Scientist: A phenylalanine on one of the target's strands lies beside a largely helical binding site. The target is a DUF2218 domain-containing protein from Pseudomonadota, and the binder an 83-residue minibinder.

Target: MLSANLSLRADKSQAYFDSLCKHFARKVEVERVGNQASVAFLQGSCSMSVEDDLLMFVVHAGDSASLETVKTIITTHVVRFSAFDDGDMNWCAADSVVVGAQS

Starting binder: EEEEEEEEEAIRILLNFLYDLLNKVDEDNLGAVFYAFYLFYDDDEDDPVSELLKRFLSKFKELAEAKDKEGMKALAKEFLEER

Backbone model:
Amino acid sequence: MLSANLSLRADKSQAYFDSLCKHFARKVEVERVGNQASVAFLQGSCSMSVEDDLLMFVVHAGDSASLETVKTIITTHVVRFSAFDDGDMNWCAADSVVVGAQS
Amino acid sequence: EEEEEEEEEAIRILLNFLYDLLNKVDEDNLGAVFYAFYLFYDDDEDDPVSELLKRFLSKFKELAEAKDKEGMKALAKEFLEER
Repeated sequence: MLSANLSLRADKSQAYFDSLCKHFARKVEVERVGNQASVAFLQGSCSMSVEDDLLMFVVHAGDSASLETVKTIITTHVVRFSAFDDGDMNWCAADSVVVGAQS
Repeated sequence: EEEEEEEEEAIRILLNFLYDLLNKVDEDNLGAVFYAFYLFYDDDEDDPVSELLKRFLSKFKELAEAKDKEGMKALAKEFLEER
């Protein structure tokens, strides 16, 4: 079980979140509750959320290839539907830095 | 003009990401690359995908089913070079 996260900040983050939910719901299962949503892909899943100007994504997959696929799906859609660019897509692998954070 | 340029730029960015993904998956996972491309363009009534892109999707699917990674990479490069 592998995870990665991406955090982005913009004034229009709410609008981006709404657009992403609408787009994904046309082709895959999306469960949205307020400003949080779960998206189910063939290779894994993504939890999306927005709080004020903070747009956050957590992706999960069972192996490295699947994780890279889900990250690519999210990245390409964010770049398509927002003003963020590929230089803003700084994914952080959750299992690589979890020890430092101390839960 | 501006919308066409933005769509073409988005497609270029997409193909670069998918090219990188192709380097990270083996032949048994090429369907995932096609799936990522397919999800990028939602062919709905408000934003239909061009016939050219629909042909690319179909060729990508065929190559992924044939486990032809180098063919998929070449197809992506061909599109980028024509634009």

Colleague: That is target Phe41, which the binder's second helix touches. Every structure and outcome here is computed, not measured. Replacements are always in the binder, their contacts are on the target, and the template is the best design so far.

Scientist: Does A10V+L21K+A32L+D42H make the binder stick better? Ala10 has no steady contact, Leu21 packs against target Glu68, Thr69 and Thr72, Ala32 meets Gln43 and Thr69, and Asp42 pairs with Arg26.

Colleague: No, predicted binding is far worse. No reliable pose emerges. Lost hydrophobic packing, crowding at position 32 or the missing salt bridge could each contribute.

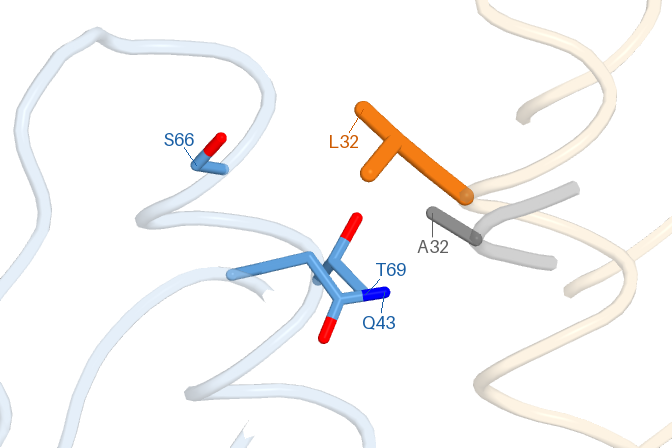
A32L near target Gln43, Ser66 and Thr69, with the old side chain gray, the new one orange and target residues blue. The close-ups each come from a single predicted structure, whose polar contacts are dashed; a bond that most other predictions lack is treated as absent in the text.

Scientist: Does E6D+L18F hold the target more firmly? Glu6 has no steady contact, and Leu18 grazes Thr72.

Colleague: No, about as firmly in the model. Phe18 reaches target Thr72 and Thr76, but the added packing brings no evident gain.

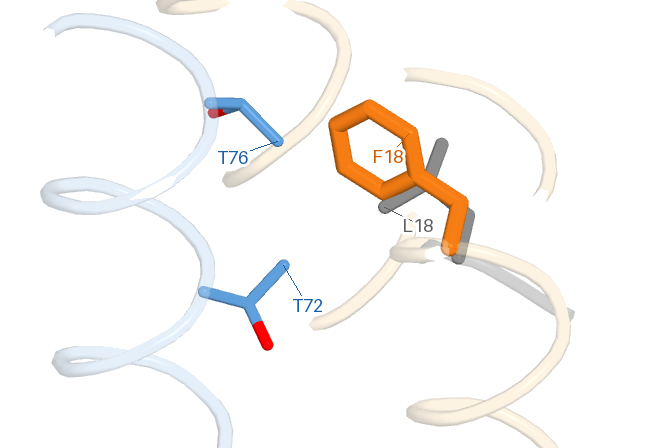
L18F beside target Thr72 and Thr76.

Scientist: True or false: D46N+D47E, at loop positions without steady contacts, would outperform the template.

Colleague: False, a tie is predicted. Neither new side chain engages the target, which probably explains it.

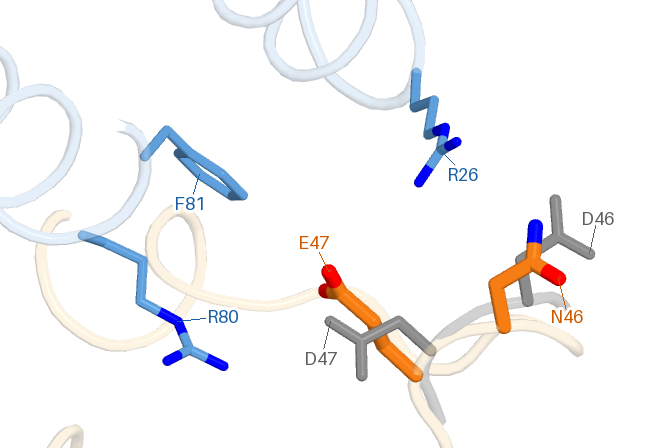
D46N+D47E with target Arg26, Arg80 and Phe81.

Scientist: Does L14T+N29K+F40S+D42G gain or lose affinity? Leu14 touches target Thr76, Asn29 brushes Ala65, Phe40 lies against Thr76 and Arg80, and Asp42 pairs with Arg26.

Colleague: Neither; computed affinity is conserved. Thr14 keeps its contact, while Lys29 and Gly42 hardly reach the target. Ser40 hydrogen-bonds to Thr76 and His77, perhaps offsetting the lost ring and salt bridge.

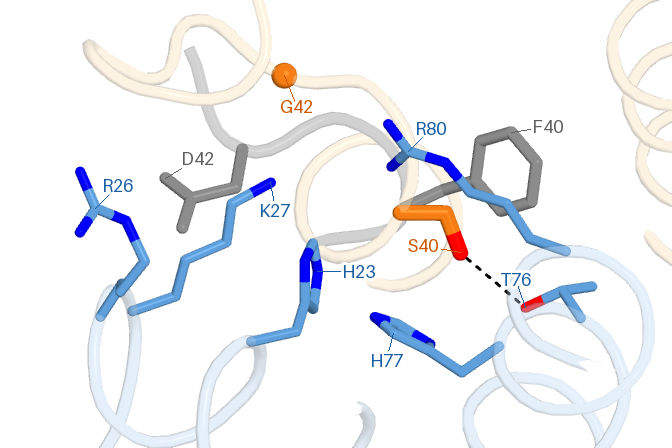
F40S+D42G with target Arg26, Lys27, Thr76, His77 and Arg80.

Scientist: Does N29Y+A36P improve binding? Asn29 brushes target Ala65, and Ala36 rests on Ile73.

Colleague: No, it is predicted to be much worse. Tyr29 only skims the surface, Pro36 meets Thr69 and Ile73, and binder Phe17 loses its packing. Proline lacks the amide hydrogen a helix needs, so it may distort the second helix.

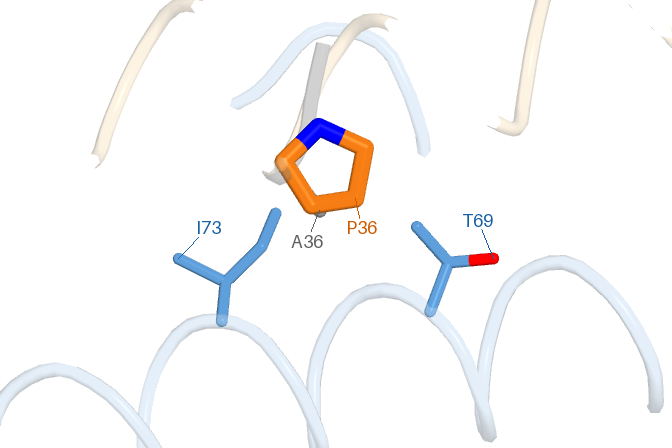
A36P beside target Thr69 and Ile73.

Scientist: Is the target held more firmly with Y38F+L39A? Both old residues pack against Lys27. Leu39 also reaches Phe41 and Ile73, while its backbone hydrogen-bonds to His23 and His77.

Colleague: No, far less firmly in the prediction. There is no dependable pose. Alanine probably cannot fill leucine's hydrophobic space, though the lost tyrosine hydroxyl is not tested separately.

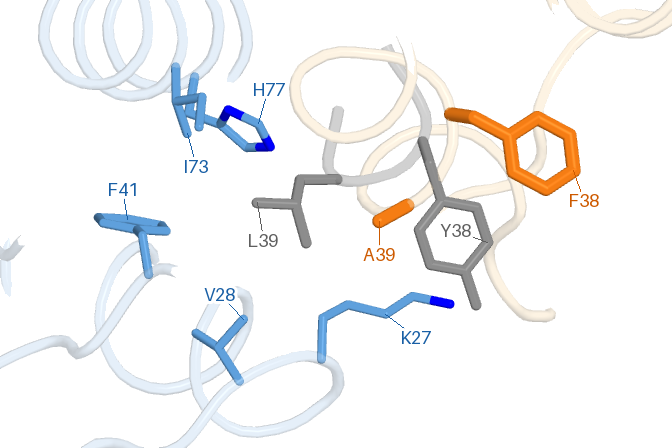
Y38F+L39A with target Lys27, Phe41, Ile73 and His77.

Scientist: True or false: F17R+L22A would beat the template. Phe17 covers target Thr75, Thr76 and Asp86, while Leu22 has no steady contact.

Colleague: False, it is expected to fall far short. The placement becomes uncertain. Arginine may be a poor substitute for a flat, nonpolar ring, and shortening Leu22 could loosen the binder's fold.

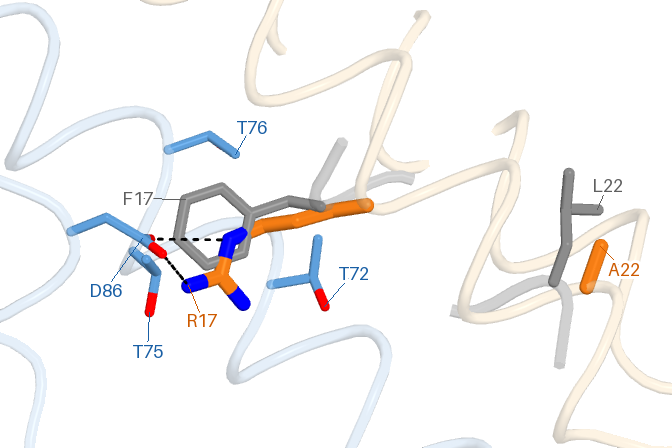
F17R+L22A with target Thr72, Thr75, Thr76 and Asp86.

Scientist: Does E6D+E7W+L21P+Y41D gain or lose affinity? The glutamates lack steady contacts, Leu21 lies on the target helix around Thr69, and Tyr41's backbone hydrogen-bonds to Lys27.

Colleague: It loses a great deal of predicted affinity. No convincing pose remains. Pro21 is a likely suspect, since it removes leucine's bulk and may disrupt the first helix.

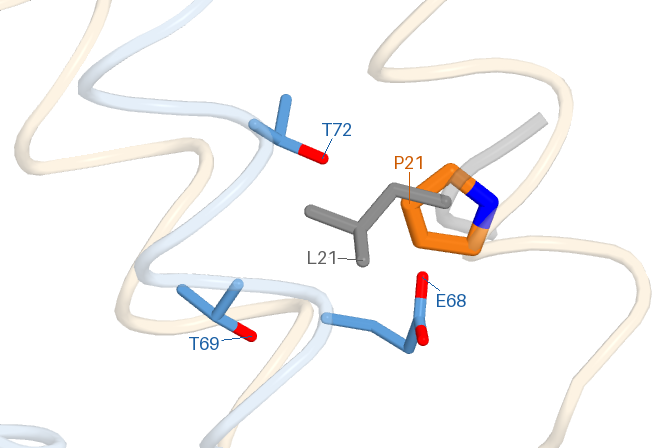
L21P, laid onto the template's pose, with target Glu68, Thr69 and Thr72.

Scientist: Does L21N+Y38H stick better? Leu21 meets target Glu68, Thr69 and Thr72, and Tyr38 leans on Lys27.

Colleague: No, modelled binding is worse. Asn21 makes no steady contact, His38 keeps only a backbone hydrogen bond to Lys27, and binder Phe17 loses its packing. Both positions seem to prefer more nonpolar surface.

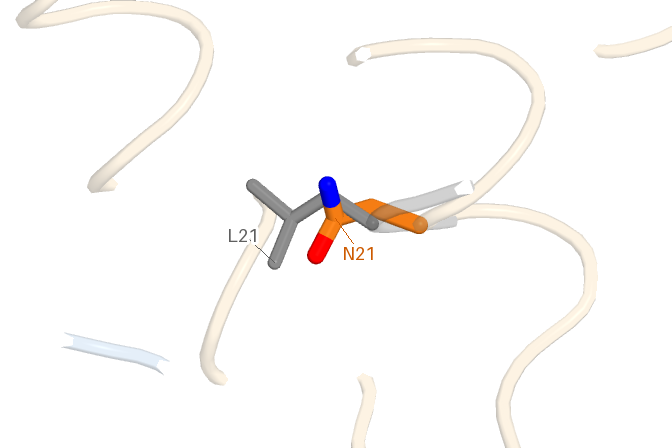
L21N, with the old binder laid onto the new pose and no target residue near enough to draw.

Scientist: Does L14Q+A32V+A36Q+Y41D grip more firmly? The old residues contact target Thr76, Gln43 and Thr69, Ile73, and Lys27, respectively.

Colleague: No, the predicted grip is much weaker. Gln14 shifts to Arg80, Val32 keeps Thr69, and Gln36 and Asp41 retain their partners. Binder Leu21 and Lys24 come away from Glu68, perhaps because extra bulk at 32 and 36 props the surfaces apart.

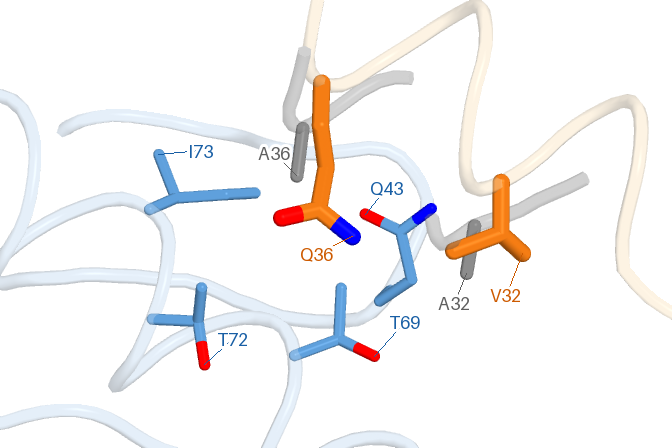
A32V+A36Q with target Gln43, Thr69, Thr72 and Ile73.

Scientist: True or false: A10I+A32E+A36G+F40I would outperform the template. Ala10 has no steady partner, Ala32 meets target Gln43 and Thr69, Ala36 meets Ile73, and Phe40 meets Thr76 and Arg80.

Colleague: False, it underperforms greatly in the model. Without a trustworthy pose the cause is unclear, though Glu32 may crowd the interface and Gly36 may weaken the helix.

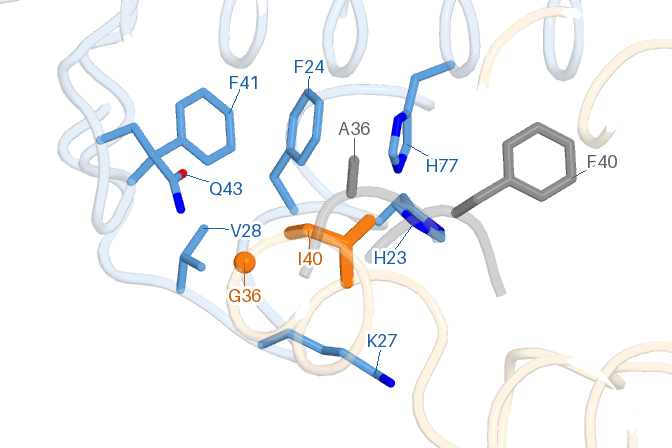
A36G+F40I, laid onto the template's pose, with target His23, Lys27, Phe41 and His77.

Scientist: Does A32G+Y38W gain or lose affinity? Ala32 sits against target Gln43 and Thr69, and Tyr38 against Lys27.

Colleague: It gains predicted affinity and becomes the template. Gly32 only grazes its neighbours, while Trp38 keeps the packing and backbone hydrogen bond with Lys27. The broader ring may cover lysine's hydrocarbon stem better, or glycine may ease a tight fit; their effects are not separated.

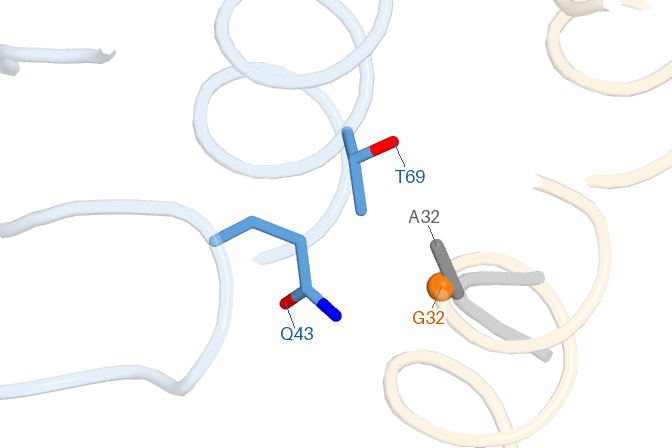
A32G beside target Gln43 and Thr69.

Scientist: Does V25A+Y35Q+W38S+D44R improve binding? Val25 touches target Ala65, Tyr35 spans Phe41, Leu42, Gln43 and Ile73, and Trp38 covers Lys27. Asp44 has no steady contact in this template.

Colleague: No, predicted binding worsens. Ala25 and Ser38 lose contact, and Gln35 keeps Phe41 and the hydrogen bond to Leu42's backbone but gives up Gln43 and Ile73. Arg44 approaches target Arg26, so repulsion may compound the lost packing.

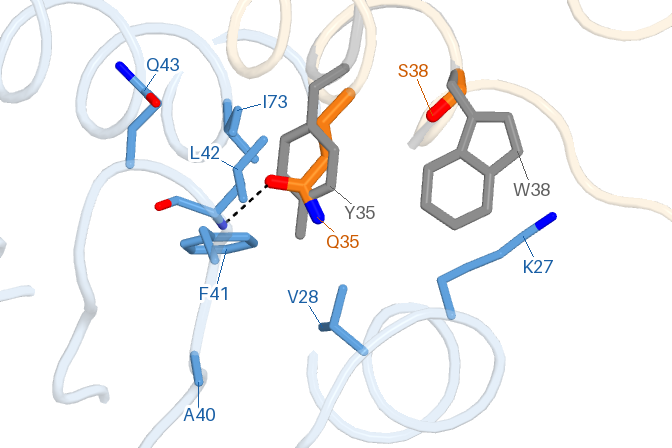
Y35Q+W38S with target Lys27, Phe41, Leu42, Gln43 and Ile73.

Scientist: Does E9R+I13V bind more firmly? Glu9 has no steady contact, and Ile13 now just brushes target Val79.

Colleague: No, about as firmly by prediction. Val13 settles against Val79 and Arg9 grazes it, apparently too modest a change to matter.

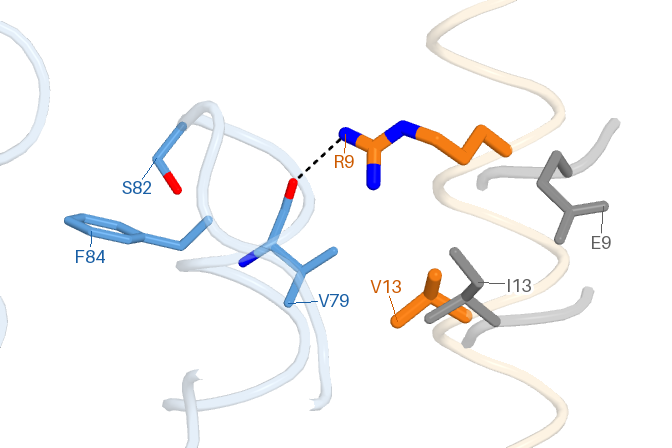
E9R+I13V with target Val79, Ser82 and Phe84.

Scientist: True or false: F40E+D44E would beat the template. Phe40 now lies against target Thr76, His77 and Arg80, and Asp44 lacks a steady partner.

Colleague: False, they tie in the model. Glu40 hydrogen-bonds to Thr76 and forms a salt bridge with Arg80, and Glu44 pairs with Arg26. These may merely compensate for the missing ring and binder Leu39's lost hydrogen bond to His77.

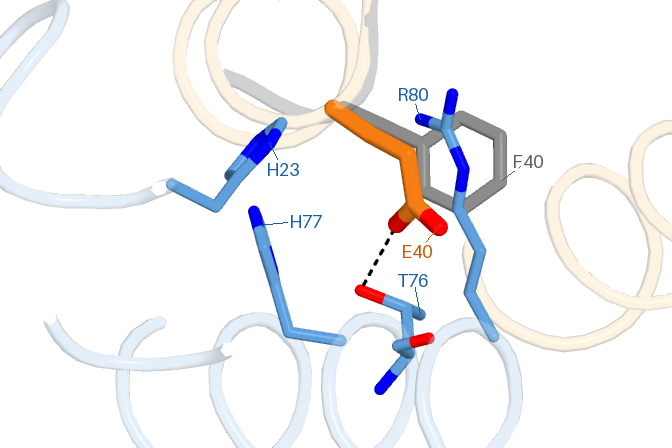
F40E with target His23, Thr76, His77 and Arg80.

Scientist: Does L14Q+F17G+G32F+D44N gain or lose affinity? Leu14 and Phe17 share target Thr76, Gly32 skims Gln43 and Thr69, and Asp44 has no steady contact.

Colleague: Predicted affinity drops sharply. No pose is credible. Stripping the first helix of packing while putting a ring at 32 plausibly spoils the fit of both helices.

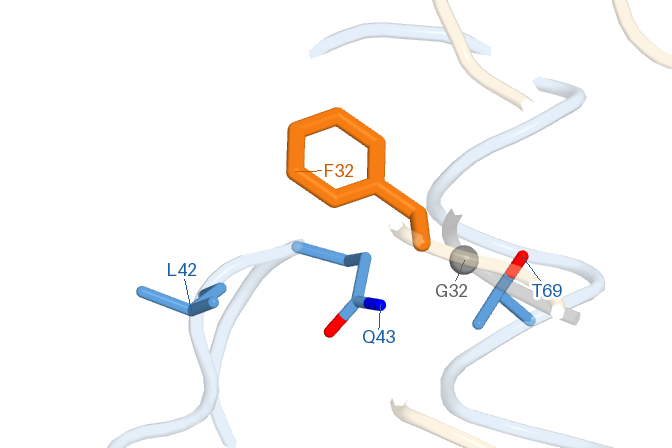
G32F with target Leu42, Gln43 and Thr69.

Scientist: Does A36G+F40E stick better? Ala36 rests on target Ile73, and Phe40 on Thr76, His77 and Arg80.

Colleague: No, computed binding is worse. Glu40 again pairs with Arg80, but Gly36 scarcely reaches Ile73. Since F40E ties alongside D44E, alanine's missing methyl is the likelier cause, though Glu44 is absent too.

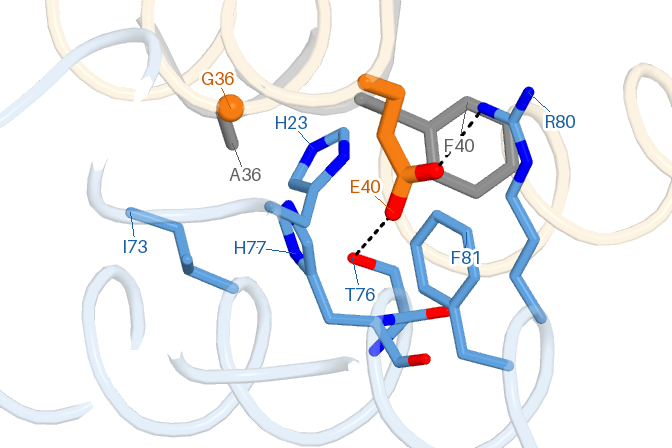
A36G+F40E with target Ile73, Thr76, His77 and Arg80.

Scientist: Does E9R+I13V+N29D+F40W hold the target more firmly? Glu9 has no steady contact, Ile13 brushes Val79, Asn29 now packs against Ala65, and Phe40 meets Thr76, His77 and Arg80.

Colleague: Yes, more firmly in the prediction, so it becomes the template. Arg9 skims the surface, Val13 meets Val79, and Asp29 keeps Ala65. Trp40 retains the ring packing and adds a hydrogen bond to Thr76's backbone, while binder Ala10 gains Arg80. E9R+I13V alone ties, which points to Trp40, Asp29 or the combination.

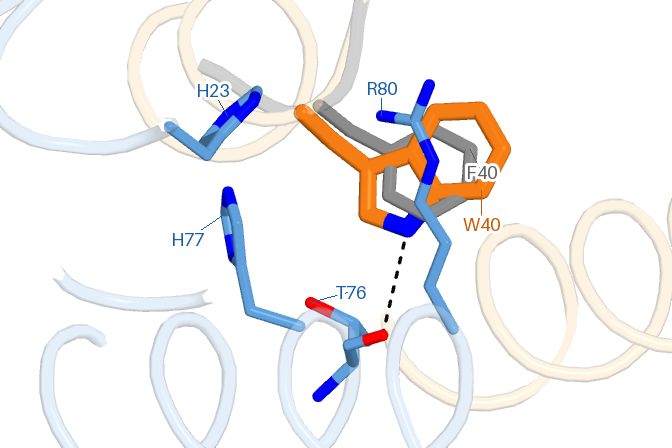
F40W with target His23, Thr76, His77 and Arg80.

Scientist: Which design is best overall?

Colleague: That one, carrying E9R+I13V+N29D+A32G+Y38W+F40W. It is predicted to bind better than the start, with a confidently modelled interface.

Final binder: EEEEEEEERAIRVLLNFLYDLLNKVDEDDLGGVFYAFWLWYDDDEDDPVSELLKRFLSKFKELAEAKDKEGMKALAKEFLEER

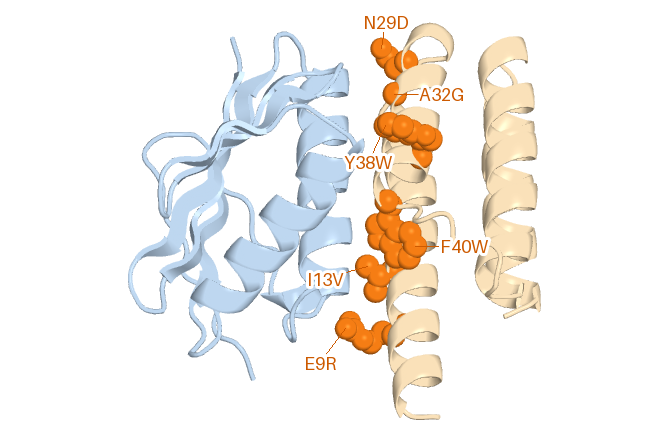
The final complex, with the target pale blue, the binder pale orange and side chains that differ from the start as orange spheres.

Scientist: What does this target want from a binder?

Colleague: The predictions favor nonpolar packing from both helices, although most evidence comes from combined replacements. On the first, Phe17 and Leu21 cover the target helix from Glu68 to Thr76, with Lys24 pairing with Glu68. On the second, Tyr35 and Leu39 meet target Phe41 and Ile73, and Trp38 covers Lys27. Position 40 tolerates serine or glutamate in some combinations, but the best design puts tryptophan against Thr76, His77 and Arg80. Acidic loop residues suit target Arg26 and Arg80, though extra salt bridges bring no clear gain.

The models also favor glycine or alanine at 32 and alanine at 36. They argue against bulk at those positions, proline within the helices, and small or polar replacements at 17, 21, 35, 38 and 39.